The target is the chaperone NapD from Azospirillum agricola.

Target sequence: MTATPETHISSLVIQHSPDRTEAVRAAASSIAGLDWCASENGKAVVTLVTASAGAVIDHIATLNAVPGVHTTTMVFHHYEPAD

Starting antibody Fv, numbered sequentially along each chain: VH: QVQLVQSGAEVKKPGASVKVSCKASGYTSAFYIDSWVRQAPGQGLEWMGVIDSFVYTPYAQKLQGRVTMTTDTSTSTAYMELRSLRSDDTAVYYCARLDFDIELVWGQGTTVTVSS VL: DIQMTQSPSSLSASVGDRVTITCRASEDIFNQLSWYQQKPGKAPKLLIYAADKLQTGVPSRFSGSGSGTDFTLTISSLQPEDFATYYCQQVFNGATFGQGTKLEIK

A model of the two together, with the target as the first chain:
């Protein structure tokens, strides 16, 4: 059985040092399919559109490695067939 | 601290519709996720759907076509409308909100009774 | 929809007991699992999110563990206020609940 193409849509909350906001935003924005949606006092919401759940997990690891990021929490996730 | 206040109890006949409101008061952030959950008498919790501030979200598969969830940001009020009511829609309906701080707040519940 | 199966459906325990409740998902949900406590006539209360993260204000006797498909809620030393119904909820696709576990005083 072949896998059906999927679209994964996630909302992530990034907690980070407030003085690192621009650096975190720049690093996050380099991730394909990521939109920076809101930011307030060292907390940011990003949305992420990916082709798999594994890609979301990989991007969370990438975000966690950015200097100044304390946690990245997936607070919403949904997937459906592509198209 | 955010508080969620829901509209009052409803008694409906089969085939009617109900619209439950959920008004947020107190401090709130630019991001939140609103969820609707119901609980039939003596039964467990049943998820109905979620509204994320920034993305479209689907409803529970069993309710597709009968439910609409909306948010009025000007009044900080979420709404859940369930149409074509049946007796097995009798339940307490809850709204819940998750915010930036990963804090979840619940409304007090709204009892909807569907009976002939 | 992802199905969540809790075990046991009910149990009786005494104050001071260590209690374990399990939850199994029908597919890999990574760590996207929450645990709730509900007392009669009240809205549910979030205890654990992301499988093992304790919600603010929840006593440290509650803990969660697991990933993938198998998850556990543990109460290390049961207190009188812990007699309630407990639910797991996956938040990976939709947000389906387990059927609940009623914890009763013995």
């Amino acid at each position: 059985m072949t896998a059906t193409p999927e679209t994964h849509i996630s909302s992530l909350v990034i907690q980070h040092s407030p003085d690192r906001t621009e650096a975190v935003r720049a690093a996050a924005s380099s991730i394909a399919g990521l939109d920076w949606c809101a930011s307030e006092n060292g907390k940011a919401v990003v949305t992420l559109v990916t082709a798999s759940a594994g890609a979301v997990i990989d991007h969370i690891a990438t975000l966690n490695a950015v200097p100044g990021v304390h946690t990245t929490t997936m607070v919403f996730h949904h997937y459906e067939p592509a198209d | 601290q955010v508080q969620l206040v829901q509209s009052g109890a409803e008694v409906k006949k089969p085939g009617a519709s109900v619209k439950v409101s959920c008004k947020a008061s107190g401090y709130t952030s630019a991001f939140y996720i609103d969820s609707w959950v119901r609980q039939a008498p003596g039964q467990g919790l049943e998820w109905m759907g979620v509204i994320d501030s920034f993305v479209y979200t689907p409803y529970a598969q069993k309710l597709q076509g009968r439910v609409t969830m909306t948010t009025d940001t000007s009044t900080s009020t979420a709404y859940m409308e369930l149409r074509s009511l049946r007796s097995d829609d009798t339940a307490v309906y809850y709204c819940a909100r998750l915010d930036f701080d990963i804090e979840l707040v619940w409304g007090q519940g709204t009892t909807v009774t569907v009976s002939s | 929809d992802i199905q969540m199966t809790q075990s046991p459906s009910s149990l009786s325990a005494s104050v001071g007991d260590r209690v374990t409740i399990t939850c199994r998902a029908s597919e890999d949900i990574f760590n996207q699992l929450s645990w709730y406590q509900q007392k009669p006539g009240k809205a549910p209360k979030l205890l654990i999110y992301a499988a093992d993260k304790l919600q603010t204000g929840v006593p440290s006797r509650f803990s969660g563990s697991g990933s993938g498909t198998d998850f556990t809620l543990t109460i290390s030393s049961l207190q009188p206020e812990d007699f309630a119904t407990y639910y797991c909820q996956q938040v990976f696709n939709g947000a389906t609940f387990g059927q609940g576990t009623k914890l009763e005083i013995k």

All structures and binding effects here are computed predictions, not experimental measurements.

Q: Light-chain Phe92 rests against NapD's Ala53, Met74, His77 and Tyr79, and light-chain Asn93 hydrogen-bonds to its His78 and Tyr79 backbone. How would binding shift with F92Y and N93I?

A: It is predicted to weaken, so the starting design remains the parent. The tyrosine keeps a backbone bond to target His77 but packs only against Ala53. Isoleucine cannot make asparagine's hydrogen bonds, and either loss could be responsible.

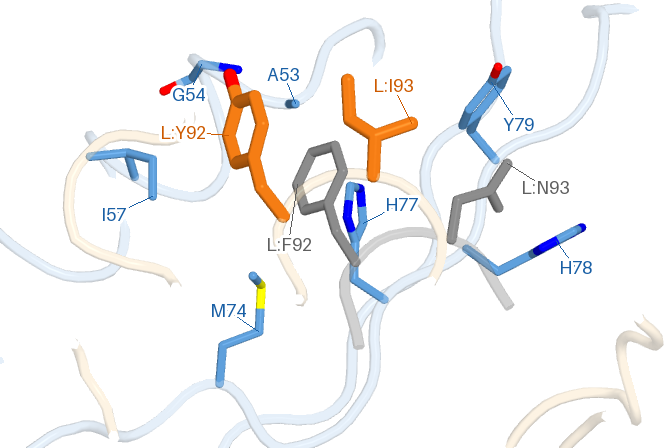
Light-chain F92Y and N93I near target Ala53, His77, His78 and Tyr79, with old side chains gray, new ones orange and target residues blue. The close-ups each come from a single predicted structure, whose polar contacts are dashed; the description keeps to bonds found in a majority of the models.

Q: Heavy-chain Phe31 covers target Val13, Val45 and Val75, while light-chain Val91 grazes target His77 beside light-chain Phe92. What is the binding consequence of heavy-chain F31Q with light-chain V91I and F92Y?

A: Reduced predicted binding. Glutamine finds no stable contact, isoleucine stays peripheral, and tyrosine loses target Met74. A polar amide is probably a poor cover for three hydrophobic valines.

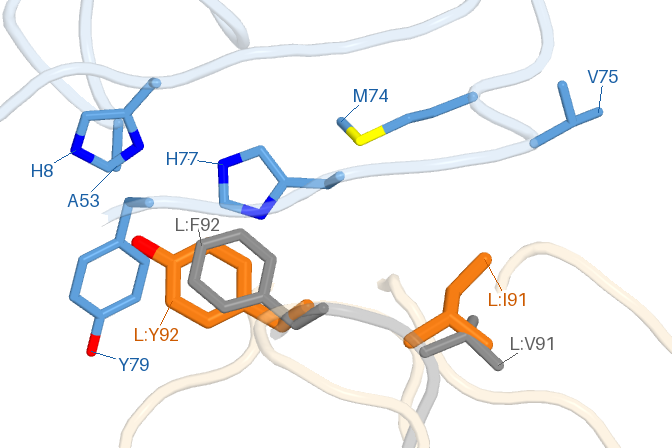
Light-chain F92Y and V91I near target Ala53, Met74, His77 and Tyr79.

Q: Heavy-chain Phe54 and Phe100 share target Ala38 and Val45, and light-chain Asn93 bonds to target His78. Is a mutant with heavy-chain F54H and F100L and light-chain N93S a weaker or stronger partner?

A: Weaker, the prediction suggests. Histidine packs only against target Cys37, leucine reaches only Val13 and Val45, and serine loses both of asparagine's hydrogen bonds. The smaller side chains probably leave too much uncovered.

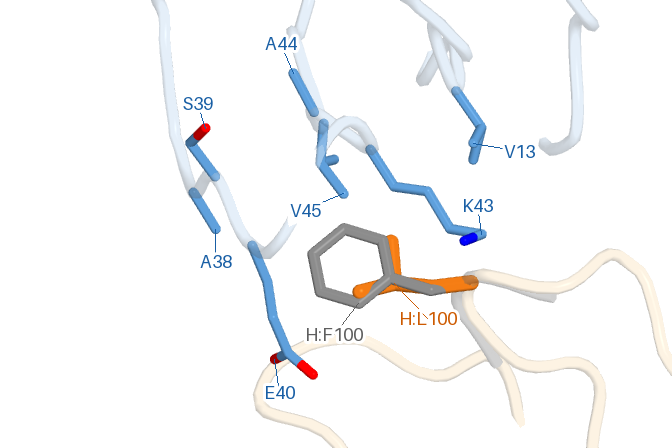
Heavy-chain F100L near target Val13, Ala38, Glu40, Lys43 and Val45.

Q: Heavy-chain Phe31 covers the target valines, heavy-chain Asp52 bonds to target Ser11, and heavy-chain Phe54 meets target Cys37, Ala38 and Val45. Is binding worse or better with F31M, D52V and F54L?

A: Worse, as modelled. Methionine retains only target Val45, valine trades the Ser11 bond for packing against Phe76, and leucine disengages, as does heavy-chain Val55. Lost aromatic coverage may contribute.

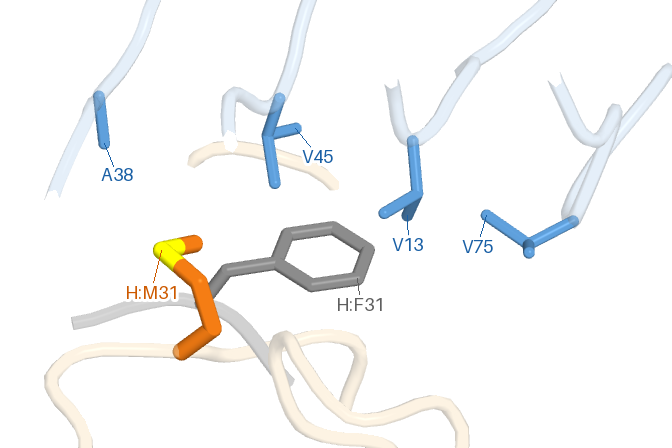
Heavy-chain F31M near target Val13, Val45 and Val75.

Q: Heavy-chain Phe54 and Val55 span a target surface including Ile9, Cys37, Val45 and Phe76, and light-chain Phe30 meets the target's helical Ala53 and Ile57. How would binding shift with heavy-chain F54N and V55G and light-chain F30Y?

A: It is expected to weaken. Tyrosine preserves the helix contacts, but asparagine and glycine give up most of the packing at their positions, making them the likelier cause.

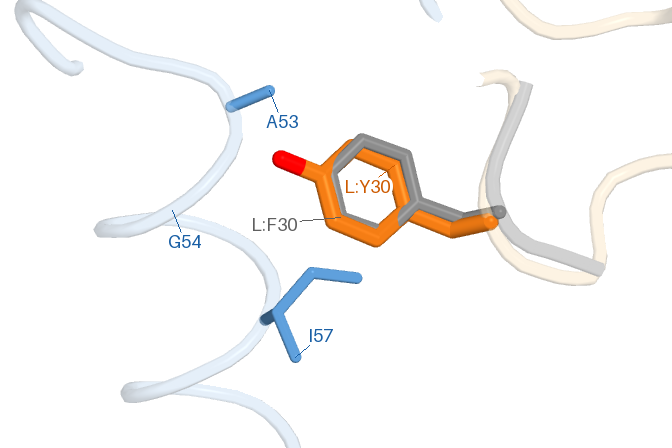
Light-chain F30Y near target Ala53, Gly54 and Ile57.

Q: Heavy-chain Ser29 brushes target Glu40, light-chain Glu27 bonds to target Tyr79, and light-chain Gln32 leans on target Met74. What follows for binding from S29Y, E27W and Q32L?

A: A predicted reduction. Tyrosine settles against target Glu40 and leucine keeps Met74, but tryptophan finds no lasting partner. The added packing may not repay the lost hydrogen bond.

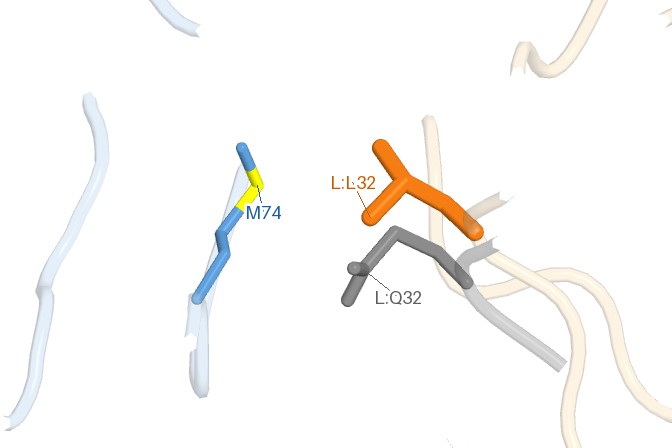
Light-chain Q32L beside target Met74.

Q: Heavy-chain Phe54 contacts target Cys37, Ala38 and Val45, heavy-chain Pro58 contacts target His78, and light-chain Gln32 contacts target Met74. Do F54S, P58N and Q32L make a weaker or stronger partner?

A: Much weaker, by prediction. No reliable bound arrangement emerges, so there are no new contacts to explain the drop.

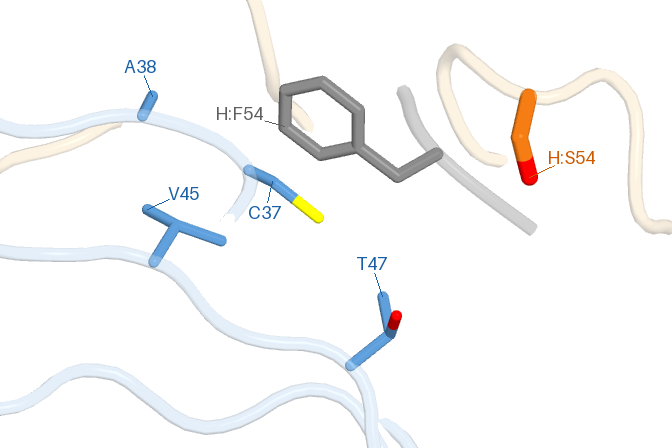
Heavy-chain F54S with target Cys37, Ala38, Val45 and Thr47.

Q: Heavy-chain Phe31 lies over target Val13, Val45 and Val75, and heavy-chain Ile102 also touches that Val13. Is binding worse or better with F31W and I102L?

A: Better in the prediction, and this mutant becomes the parent. Tryptophan keeps all three valines and leucine adds target Thr73, although light-chain Phe92 loses target Met74. Fuller coverage of the strands may help, but neither mutation can be credited alone.

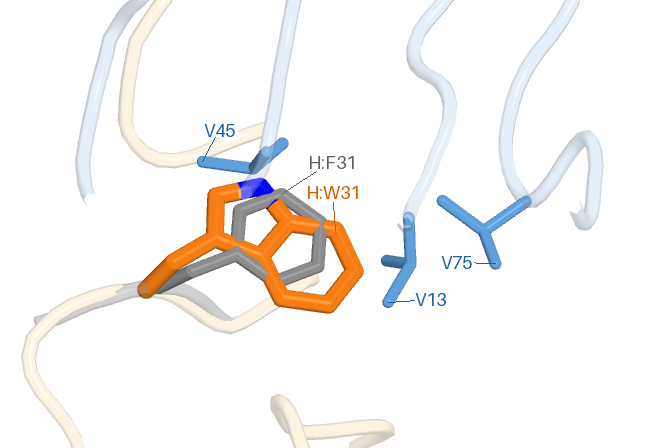
Heavy-chain F31W near target Val13, Val45 and Val75.

Q: Heavy-chain Ala30 skims target Glu40, heavy-chain Pro58 now meets target Phe76 and His78, and light-chain Val91 grazes target His77. How would binding shift with A30V, P58H and V91Y?

A: It is predicted to strengthen, and all three mutations carry forward. Valine packs against target Glu40 and bonds to it through its own backbone, histidine keeps proline's partners, and tyrosine stays marginal. Light-chain Gly94 gains a backbone-to-backbone bond with target His77, while heavy-chain Ile33 loses target Val75. The new hydrogen bonds plausibly outweigh that loss.

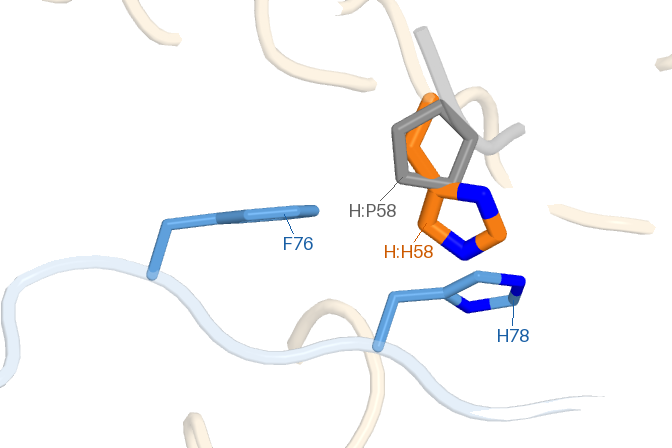
Heavy-chain P58H near target Phe76 and His78.

Q: Heavy-chain Ile33 now makes only glancing contact with target Phe76. What is the binding consequence of I33M?

A: Enhanced predicted binding, giving a new parent. Methionine restores this position's packing against target Val75. This single mutation earns the credit, probably because its longer, flexible side chain reaches where branched isoleucine no longer does.

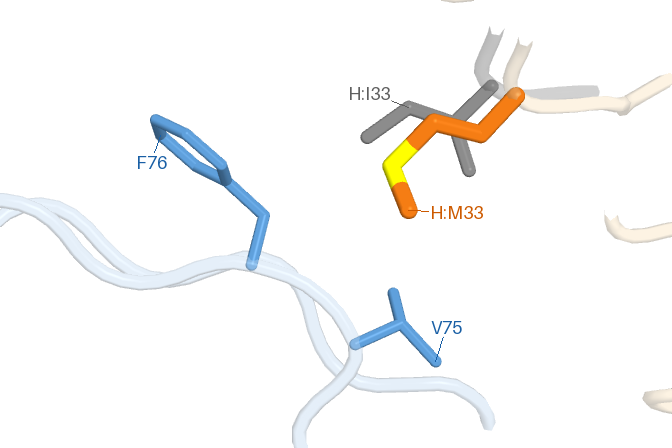
Heavy-chain I33M near target Val75 and Phe76.

Q: Heavy-chain Phe100 spans target Val13, Glu40, Lys43, Ala44 and Val45, and light-chain Gln32 touches target Met74 and bonds to its backbone. Do F100I and Q32A make a weaker or stronger partner?

A: Apparently neither, as computed, so the parent stays. Isoleucine holds target Lys43, Ala44 and Val45, while alanine hardly reaches Met74. The contacts do not explain why these losses are tolerated.

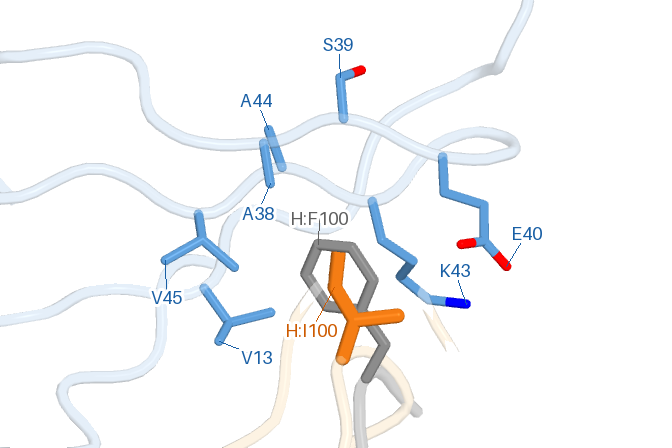
Heavy-chain F100I near target Val13, Glu40, Lys43, Ala44 and Val45.

Q: Heavy-chain Tyr27 bonds to target Glu40, which heavy-chain Ser29 brushes, and heavy-chain Leu98 sits against target Val75. Is binding worse or better with Y27L, S29E and L98Y?

A: Worse, by prediction. None of the new residues holds a contact, and hydrogen bonds to target Glu40 and His78 disappear elsewhere. The added glutamate may repel target Glu40, and tyrosine may fit leucine's space poorly.

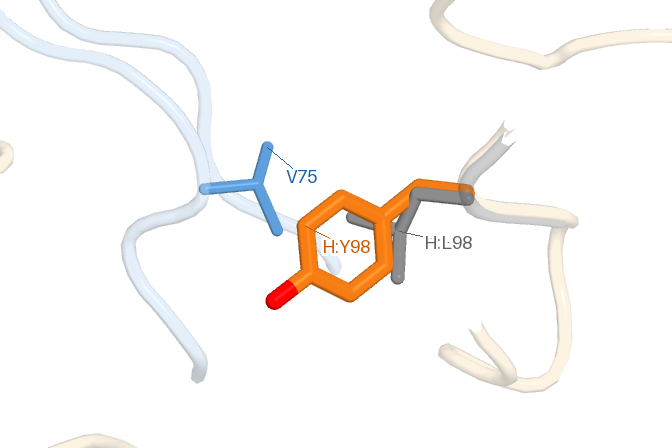
Heavy-chain L98Y near target Val75.

Q: Light-chain Tyr91 only skims target Met74 and His77. How would binding shift with Y91Q?

A: It is not expected to shift appreciably, and the parent is kept. Glutamine just grazes target His77, suggesting that the ring contributes little here.

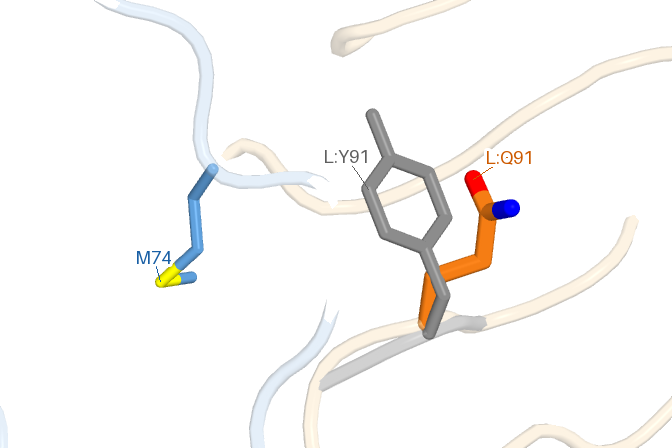
Light-chain Y91Q near target Met74.

Q: Heavy-chain Tyr27 bonds to target Glu40, and heavy-chain Phe54 now rests only on target Ala38. What do Y27K and F54L mean for binding?

A: Essentially unaltered predicted binding, so neither is adopted. Lysine forms no lasting contact despite its opposite charge to target Glu40, and leucine meets Cys37. Both original contacts seem replaceable in this parent.

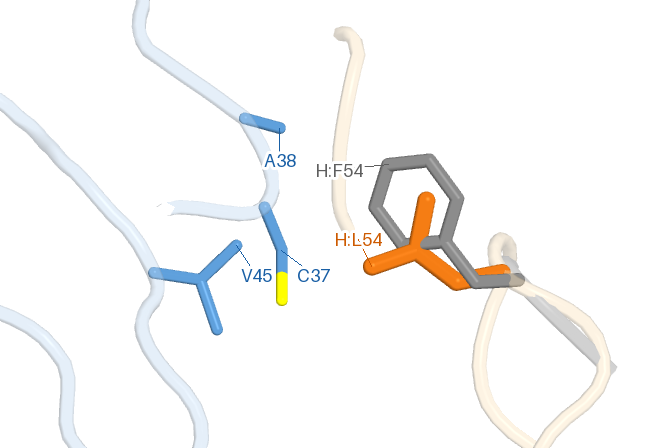
Heavy-chain F54L near target Cys37, Ala38 and Val45.

Q: Heavy-chain Leu98 contacts target Val75, light-chain Tyr91 skims target Met74 and His77, and light-chain Asn93 bonds to target His78 and Tyr79. Do L98I, Y91L and N93L make a weaker or stronger partner?

A: Far weaker, as modelled. Isoleucine loses target Val75, and light-chain Leu93 touches target His78 and Tyr79 without hydrogen bonding. These losses are likelier causes than light-chain Leu91, which remains peripheral.

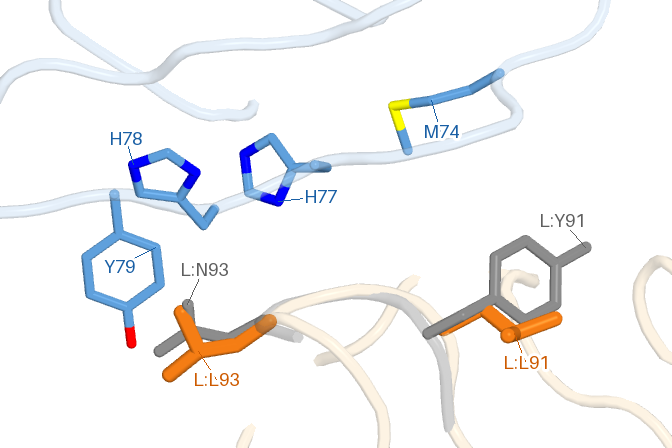
Light-chain N93L and Y91L near target Met74, His77, His78 and Tyr79.

Q: Heavy-chain Met33 and Leu98 share target Val75, while light-chain Phe92 meets target Ala53, His77 and Tyr79. Is binding worse or better with M33R, L98Y and F92L?

A: Much worse in the prediction. Arginine bonds to the backbone of target Val75 and tyrosine packs against that residue, but leucine retains only His77. A charge beside a hydrophobic patch and the lost light-chain ring may both be costly.

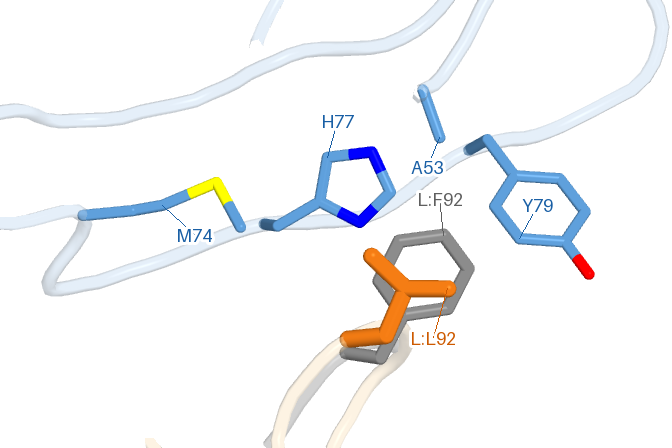
Light-chain F92L near target Ala53, Met74, His77 and Tyr79.

Q: Heavy-chain Tyr27 bonds to target Glu40, heavy-chain Trp31 covers the target valines, and light-chain Gln32 bonds to the target Met74 backbone. How would binding shift with Y27K, W31F and Q32V?

A: It is predicted to stay about level, and the parent stands. Both bonds vanish, but phenylalanine covers the same valines and valine still touches target Met74. A new bond from heavy-chain Ser29 to target Glu40 may compensate.

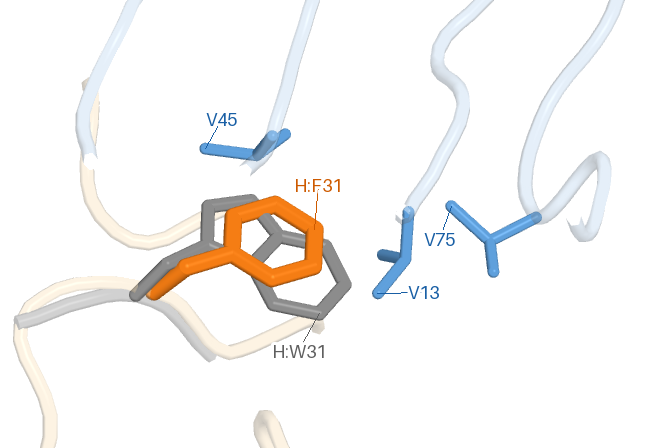
Heavy-chain W31F near target Val13, Val45 and Val75.

Q: Heavy-chain Val50 touches target Phe76, and heavy-chain Leu102 touches target Val13 and Thr73. What is the binding consequence of V50I and L102F?

A: Reduced predicted binding. Isoleucine keeps target Phe76 and phenylalanine adds Gln15 and Val75, so the contacts alone do not explain the decline. Crowding by the larger side chains is one possibility.

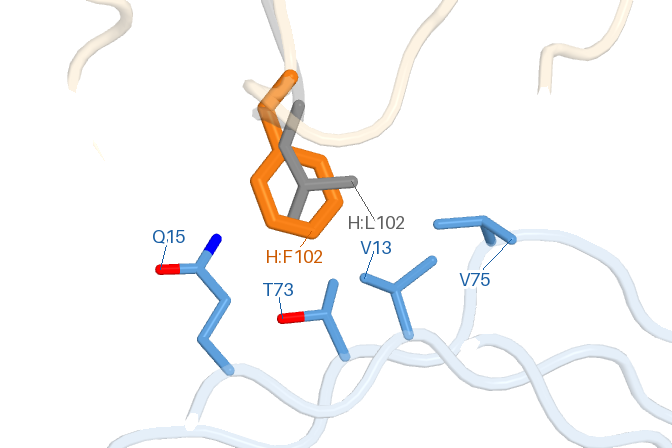
Heavy-chain L102F near target Val13, Gln15, Thr73 and Val75.

The best design carries heavy-chain A30V, F31W, I33M, P58H and I102L with light-chain V91Y, and is predicted to bind far better than the start.

Final sequence: VH: QVQLVQSGAEVKKPGASVKVSCKASGYTSVWYMDSWVRQAPGQGLEWMGVIDSFVYTHYAQKLQGRVTMTTDTSTSTAYMELRSLRSDDTAVYYCARLDFDLELVWGQGTTVTVSS VL: DIQMTQSPSSLSASVGDRVTITCRASEDIFNQLSWYQQKPGKAPKLLIYAADKLQTGVPSRFSGSGSGTDFTLTISSLQPEDFATYYCQQYFNGATFGQGTKLEIK

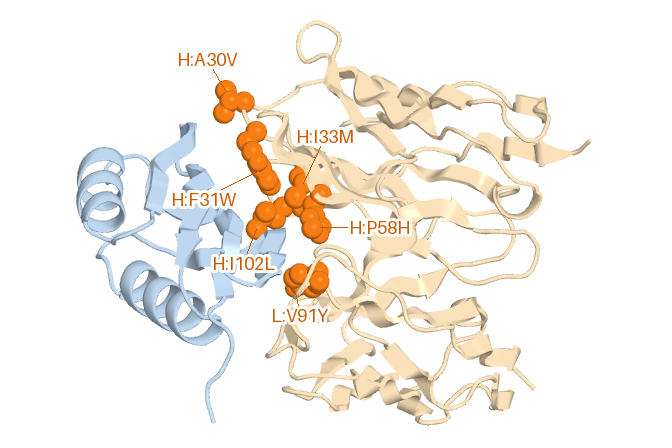
The final complex, with NapD pale blue, the antibody pale orange and side chains that differ from the start as orange spheres.

The predictions favor hydrophobic coverage of NapD's strand residues Val13, Val45 and Val75. On the heavy chain, that means tryptophan or phenylalanine at 31, methionine at 33, leucine at 98 and 102, and a sizeable hydrophobic residue at 100. Only the methionine's benefit is shown in isolation.

Around target His77, His78 and Tyr79, they favor packing combined with hydrogen bonds, supplied by light-chain Phe92, Asn93 and the Gly94 backbone, and by heavy-chain His58. The best design also has heavy-chain Val30 against target Glu40, a salt bridge from heavy-chain Asp101 to target Lys43, and light-chain Phe30 against the target helix.

Heavy-chain 27 and 54 and light-chain 32 and 91 tolerate some substitutions in the improved parent. Judging from combined mutations, the predictions disfavor polar or charged residues at heavy-chain 31 and 33, small polar ones at heavy-chain 54, added bulk at heavy-chain 50 and 102 together, and replacement of heavy-chain Leu98 or light-chain Phe92 or Asn93.